The starting design is a 65-residue minibinder against Lectin-33A from Drosophila busckii.

Target: MYRFLCFLAILSLFSGLEAGCPPYFSRVGPKCYHVSLEKVNWFVADRRCRAMNATLMVFENETDREHTTDLLIKRDVPFNNDWRDAVWIGGNTLGLPREFVLSNDGGALPFTPWLPGEPNSKDEECIDYFRRAEKFGYNDAPCLSLFPFVCQTKALSKV

Starting design: LNIDTTNPRVRRALERLWDELARRYYAYKAIYDAAMRAGDYDRADAADRIMKSLYKQITPVHLLL

Co-folded model of the target and the binder:
Amino acid sequence: MYRFLCFLAILSLFSGLEAGCPPYFSRVGPKCYHVSLEKVNWFVADRRCRAMNATLMVFENETDREHTTDLLIKRDVPFNNDWRDAVWIGGNTLGLPREFVLSNDGGALPFTPWLPGEPNSKDEECIDYFRRAEKFGYNDAPCLSLFPFVCQTKALSKV
Amino acid sequence: LNIDTTNPRVRRALERLWDELARRYYAYKAIYDAAMRAGDYDRADAADRIMKSLYKQITPVHLLL
Repeated sequence: MYRFLCFLAILSLFSGLEAGCPPYFSRVGPKCYHVSLEKVNWFVADRRCRAMNATLMVFENETDREHTTDLLIKRDVPFNNDWRDAVWIGGNTLGLPREFVLSNDGGALPFTPWLPGEPNSKDEECIDYFRRAEKFGYNDAPCLSLFPFVCQTKALSKV
Repeated sequence: LNIDTTNPRVRRALERLWDELARRYYAYKAIYDAAMRAGDYDRADAADRIMKSLYKQITPVHLLL
């Protein structure tokens, strides 16, 4: 009896782990992503993600950036029109003098793949992500610009 | 100021304030853009000053949310 109940509990954990993500999220490695193509300002994007118990997307390292970008392209996120085809990133300088930090807790950004010459404007306090020529990267952007956004949360760990 | 942001009525009031500030910002952005297209730089400058003032109010309201 208890072996069957333990087996069902293990299967239940792995069944959740196969999806590994909340409804409307897709998995990339240890993280889940929700892509929204609605163009909103950074503040609305941040509130939308928090309402989903998530935060705006940030990259942990170059491998994470590459794999996540491949997912976004596969999901028809456009990256073909320079800065006009950007997505929001979960970092800003709000309330700080030109220090870019994680929007969820104010901690250091784990990885900052800036486009060449970025950040370059004192009045641009938010971060977006787009392709310039053949290179993807972060850019400082006006927080009231209108872009799509991507929410992230941790995937359920494998046991 | 010690505003109780965990109170749902207070949070809704802050959200309405934020939305109104943003609405006004975008209205003046449209005025700015039209003035720039027309070469009316005095009107563009007036709109820009208002946009900057609104943005300075938008940021702290958001940080309370």

Two binder helices meet the target. On the first, W18 rests against target F43, V44 and R47, D19 pairs with R47, and Y25 and Y26 cover target L144. On the second, Y55, I58 and H62 gather around target F43, while T59 touches target L94. Every structure, gain, loss and neutral effect here is computed rather than measured.

## Round 1

Binder D19 forms a salt bridge with target R47, Y55 touches target F43, E125 and L144, and the L65 backbone hydrogen-bonds to target R50. True or false: D to H at position 19, Y to H at 55 and L to M at 65 would cost some binding?

Prediction: True, binding is lost. No reliable pose emerges, though removing the acid and shrinking the ring could both contribute.

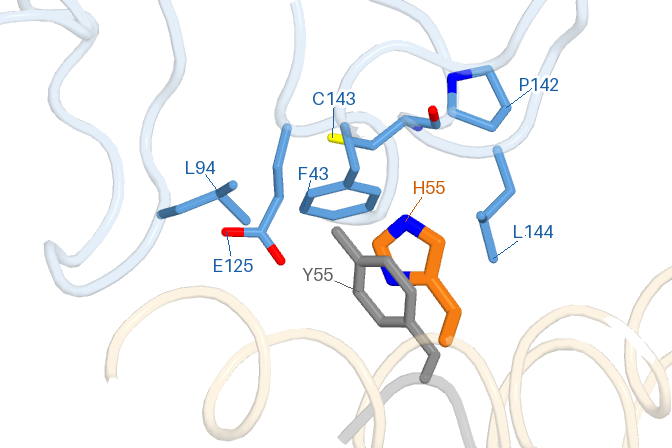
Y to H at position 55 (old side chain gray, new orange), with target F43, L94, E125 and L144 in blue. Throughout, dashed lines are the polar contacts of just the one model drawn; only those that persist from model to model count as bonds in the text.

## Round 2

Binder W18 and D19 both meet target R47, while H62 touches target F43 and hydrogen-bonds to D46. Do W to H at position 18, D to E at 19 and H to I at 62 strengthen or weaken the complex?

Prediction: They weaken it greatly. The binder's placement is uncertain, and no single mutation can be blamed.

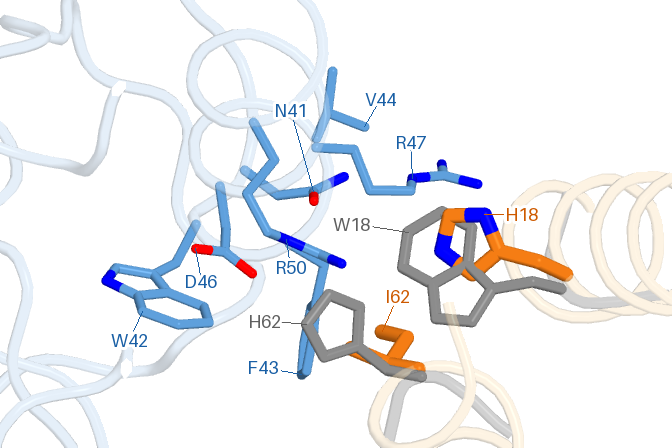
H to I at position 62 and W to H at 18, overlaid on the earlier pose near target F43, D46 and R47.

## Round 3

Binder Y26 hydrogen-bonds to target N41 and the L144 backbone, while Y55 and H62 touch target F43. Does binding improve on the starting design with Y to D at positions 26 and 55 and H to Y at 62?

Prediction: No, it declines sharply, with no dependable pose. Short, charged aspartates probably make poor replacements for rings covering a hydrophobic surface.

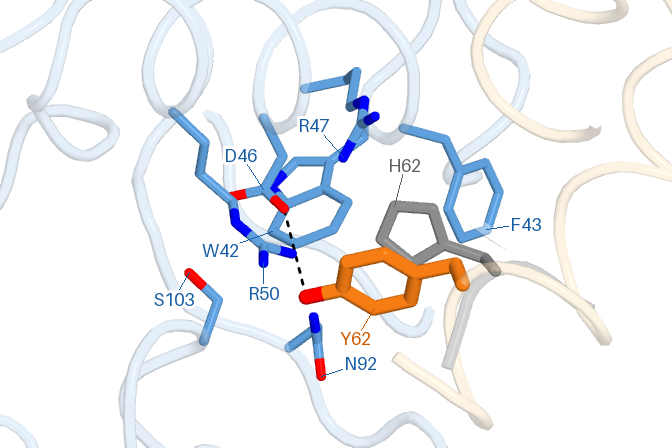
H to Y at position 62, near target W42, F43, D46 and R47.

## Round 4

Binder Y26 also lies against target L144 and L146, I58 touches target F43, and L65 meets target R50. How would Y to I at position 26, I to V at 58 and L to V at 65 change engagement?

Prediction: They weaken it considerably. The pose is unresolved, but isoleucine lacks tyrosine's hydroxyl, and all three smaller side chains may leave gaps.

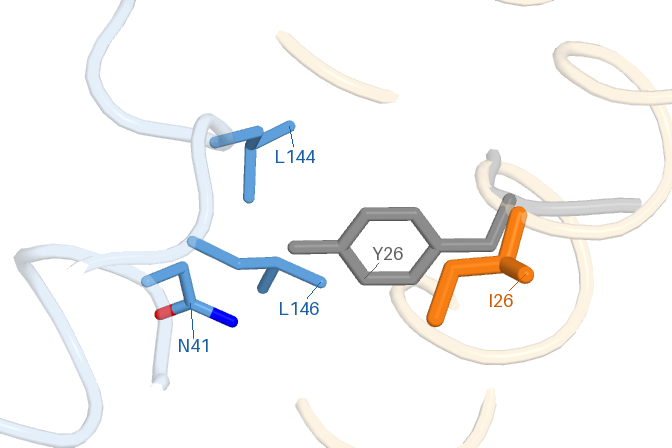
Y to I at position 26, overlaid on the earlier pose near target N41, L144 and L146.

## Round 5

Binder E15 grazes target R47, and Y25 and Y55 both touch target L144. Is binding better or worse with E to R at position 15, Y to F at 25 and Y to I at 55?

Prediction: Far worse, with no trustworthy placement. The new arginine may repel target R47, and losing the ring at binder position 55 may loosen the packing.

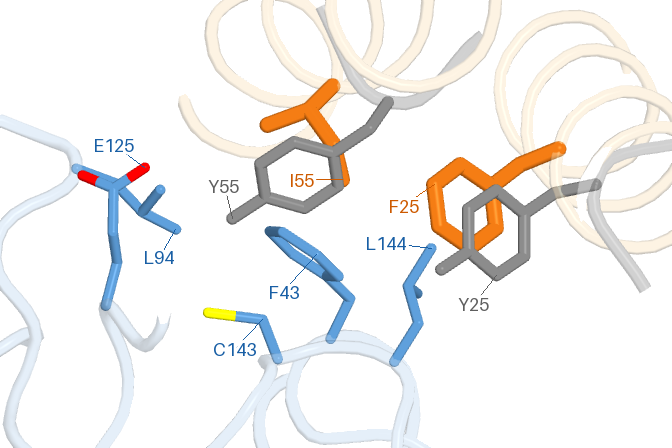
Y to I at position 55 and Y to F at 25, near target F43, E125 and L144.

## Round 6

Binder K52, on the second helix, has no steady partner on the target. True or false: K to R at position 52 would cost some binding?

Prediction: False; it gains binding. R52 forms a salt bridge with target D123, probably helped by arginine's longer reach and broader charged group. This becomes the best design so far, and R52 is carried forward.

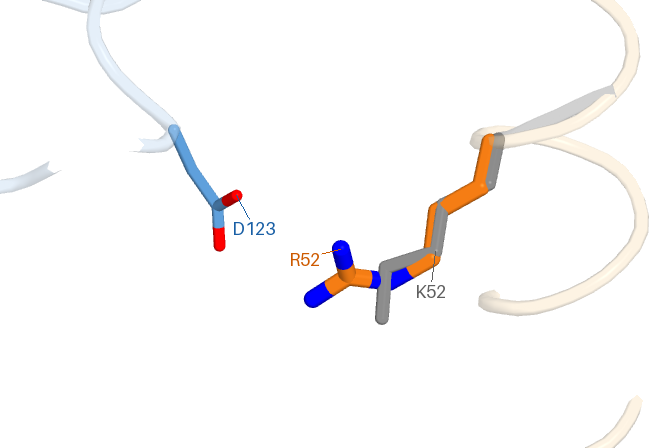
K to R at position 52, near target D123.

## Round 7

Binder E15 brushes target R47, while W18 and Y55 share target F43. Do E to Y at position 15, W to M at 18 and Y to F at 55 strengthen or weaken the complex?

Prediction: They weaken it severely. Without a credible pose, contacts cannot explain the loss.

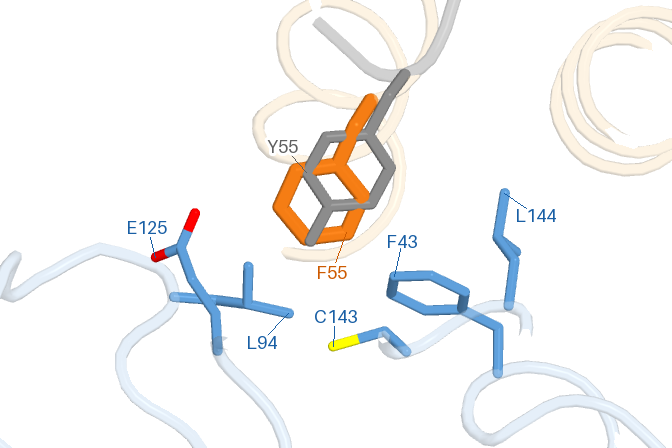
Y to F at position 55, near target F43, L94, E125 and L144.

## Round 8

Binder E15 skims target R47, I58 touches target F43, and H62 meets target W42, F43 and D46. Compared with the best design so far, does binding improve with E to Q at position 15, I to W at 58 and H to Q at 62?

Prediction: No, it falls steeply. The arrangement is uncertain, though tryptophan may be too bulky beside target F43.

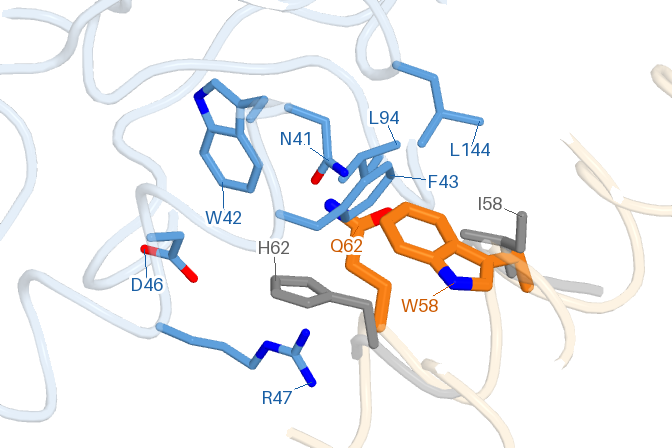
H to Q at position 62 and I to W at 58, overlaid on the earlier pose near target W42, F43 and D46.

## Round 9

Binder Y55 sits against target F43 and L144 and hydrogen-bonds to E125. How would Y to F at position 55 alone change engagement?

Prediction: It weakens engagement. The ring now touches target F43, L94 and C143, and the bond to E125 disappears. Binder D19 also loses its salt bridge to target R47, which hydrogen-bonds to binder H62 instead. The hydroxyl seems to hold the ring in place.

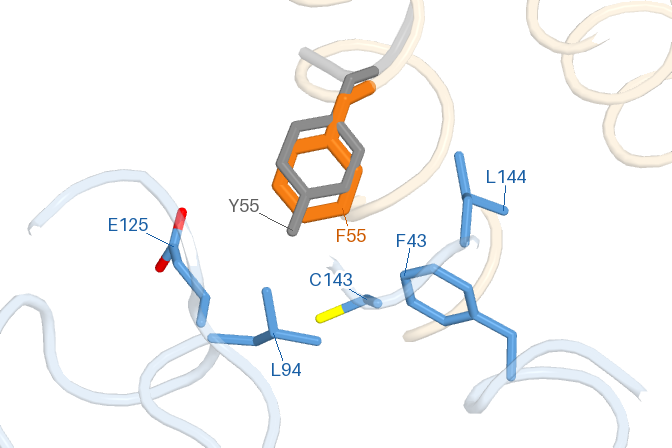
Y to F at position 55, near target F43, L94, E125 and C143.

## Round 10

Binder E15, on the first helix, only just reaches target R47. Does E to Y at position 15 alone leave binding better or worse?

Prediction: Much worse. No convincing pose remains to show why.

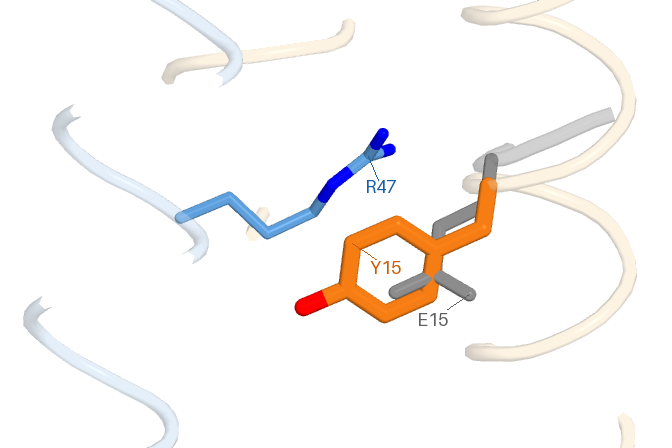
E to Y at position 15, near target R47.

## Round 11

Binder W18 spans target F43, V44 and R47. True or false: W to M at position 18 alone would cost some binding?

Prediction: False; binding stays about the same. M18 keeps only target F43. Binder Y55 loses that residue and H62 loses target D46, but binder E15, I58 and H62 settle against target R47, L144 and L94 respectively. These shifts may cancel out, and the mutation is not kept in this round.

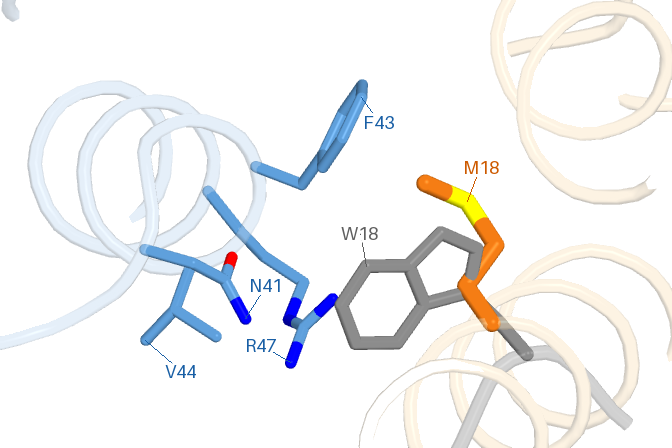
W to M at position 18, near target F43, V44 and R47.

## Round 12

Binder E15 has only glancing contact with target R47. Does E to W at position 15 strengthen or weaken the complex?

Prediction: It weakens it. W15 lies against target R47, but binder W18 loses that contact, and H62 lets go of target D46. Two neighbouring tryptophans may compete for room.

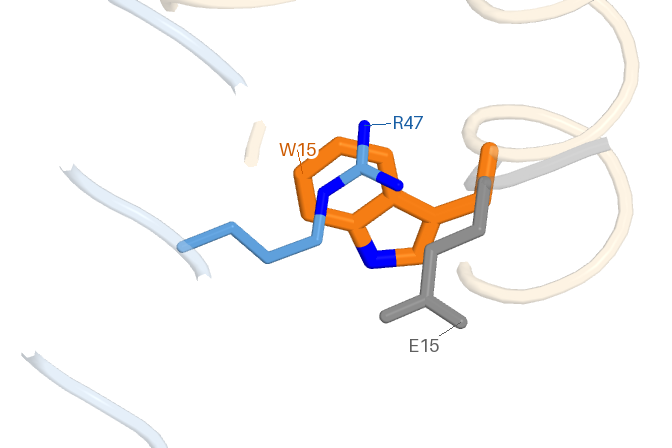
E to W at position 15, near target R47.

## Round 13

Binder E15 grazes target R47, W18 covers target F43, V44 and R47, and P60 has no steady target contact. Does binding improve on the best design so far with E to Y at position 15, W to M at 18 and P to A at 60?

Prediction: Yes, greatly, and all three are carried forward. Y15 rests on target R47 and M18 on target F43, while A60 still lacks a partner. Binder Y55, I58 and L63 gain contacts with target C143, L144 and G95 respectively, though H62 loses target D46.

Flexible methionine may make room for the tyrosine, and replacing proline may steady the second helix. Neither Y15 nor M18 helps alone, and A60 is untested alone, so the credit belongs to the combination.

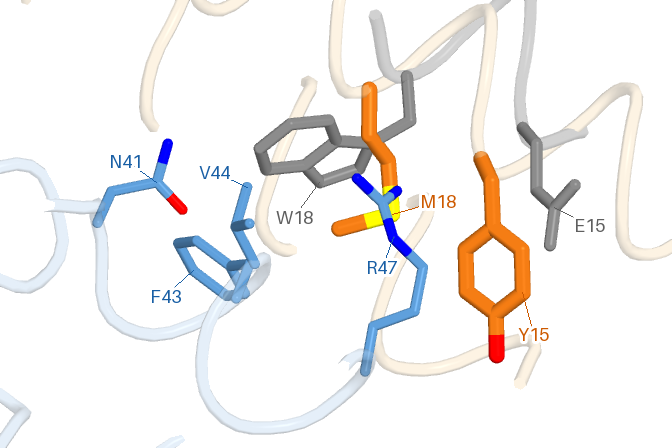
W to M at position 18 and E to Y at 15, near target F43, V44 and R47.

## Round 14

Binder R52 pairs with target D123, H62 touches target W42 and F43, and L63 covers target L94 and G95. How would R to Q at position 52, H to S at 62 and L to A at 63 change engagement?

Prediction: They weaken it drastically, leaving no reliable pose. Losing a charge and trimming two packing side chains probably loosens the second helix's grip.

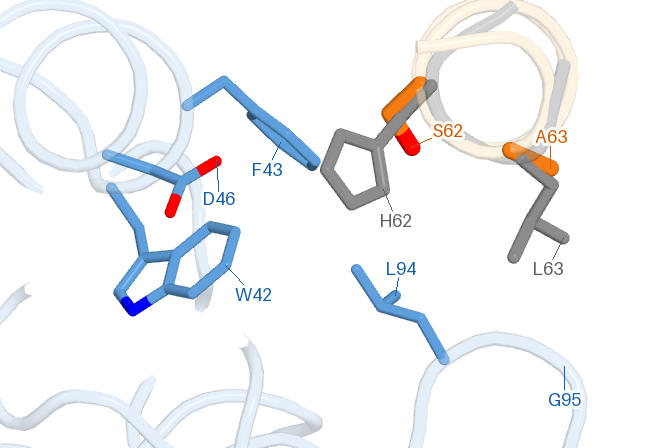
H to S at position 62 and L to A at 63, overlaid on the earlier pose near target W42, F43, L94 and G95.

## Round 15

Binder R37, on the first helix, makes no lasting target contact. Does R to E at position 37 leave binding better or worse?

Prediction: Neither; binding looks about equal. E37 also lacks a partner, which likely explains why reversing the charge matters little. The mutation is not kept.

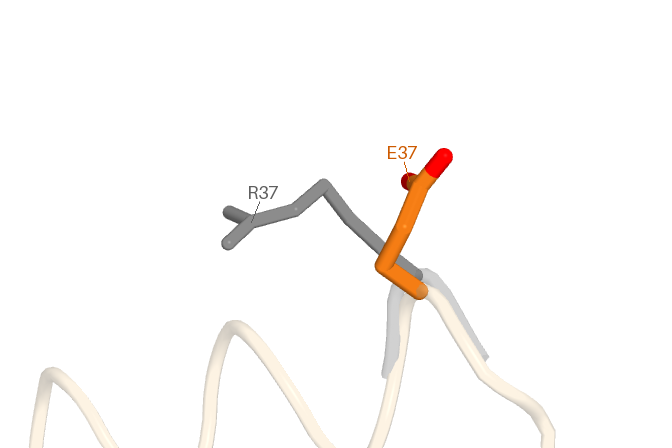
R to E at position 37, with no target residue close enough to draw.

## Round 16

Binder Y25 leans on target L144. True or false: Y to K at position 25 would cost some binding?

Prediction: True, a great deal is lost, and the binder has no clear placement. A flexible, charged lysine probably covers the hydrophobic leucine poorly.

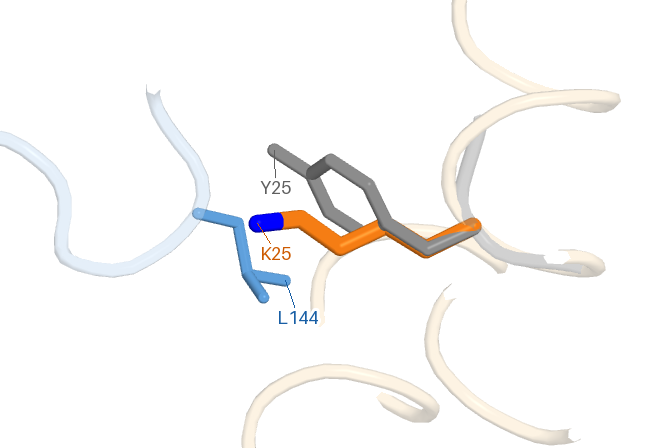
Y to K at position 25, overlaid on the earlier pose near target L144.

## What does this target want?

The best design overall comes from round 13 and is predicted to bind far better than the start. It carries E to Y at position 15, W to M at 18, K to R at 52 and P to A at 60.

Final design: LNIDTTNPRVRRALYRLMDELARRYYAYKAIYDAAMRAGDYDRADAADRIMRSLYKQITAVHLLL

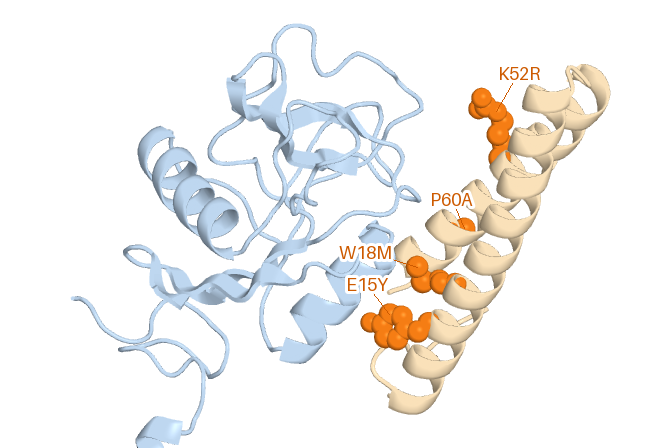
The final complex, with the target pale blue, the binder pale orange and the changed side chains as orange spheres.

The predictions favor hydrophobic and aromatic cover for target F43 and L144, supplied by binder M18, Y25, Y26, Y55, I58 and H62, with T59 and L63 reaching target L94. Polar partners border this patch: binder D19 for target R47, R52 for target D123, Y26 for target N41 and Y55 for target E125. Single mutations most directly support arginine at binder position 52 and tyrosine at 25 and 55. Tyrosine at 15 is favored only alongside M18 and A60, with Y55 intact.

The predictions disfavor lysine at 25, removing the hydroxyl at 55, and a large ring at 15 while W18 remains. Shrinking several interface side chains together also fares badly, though the share of each is unknown.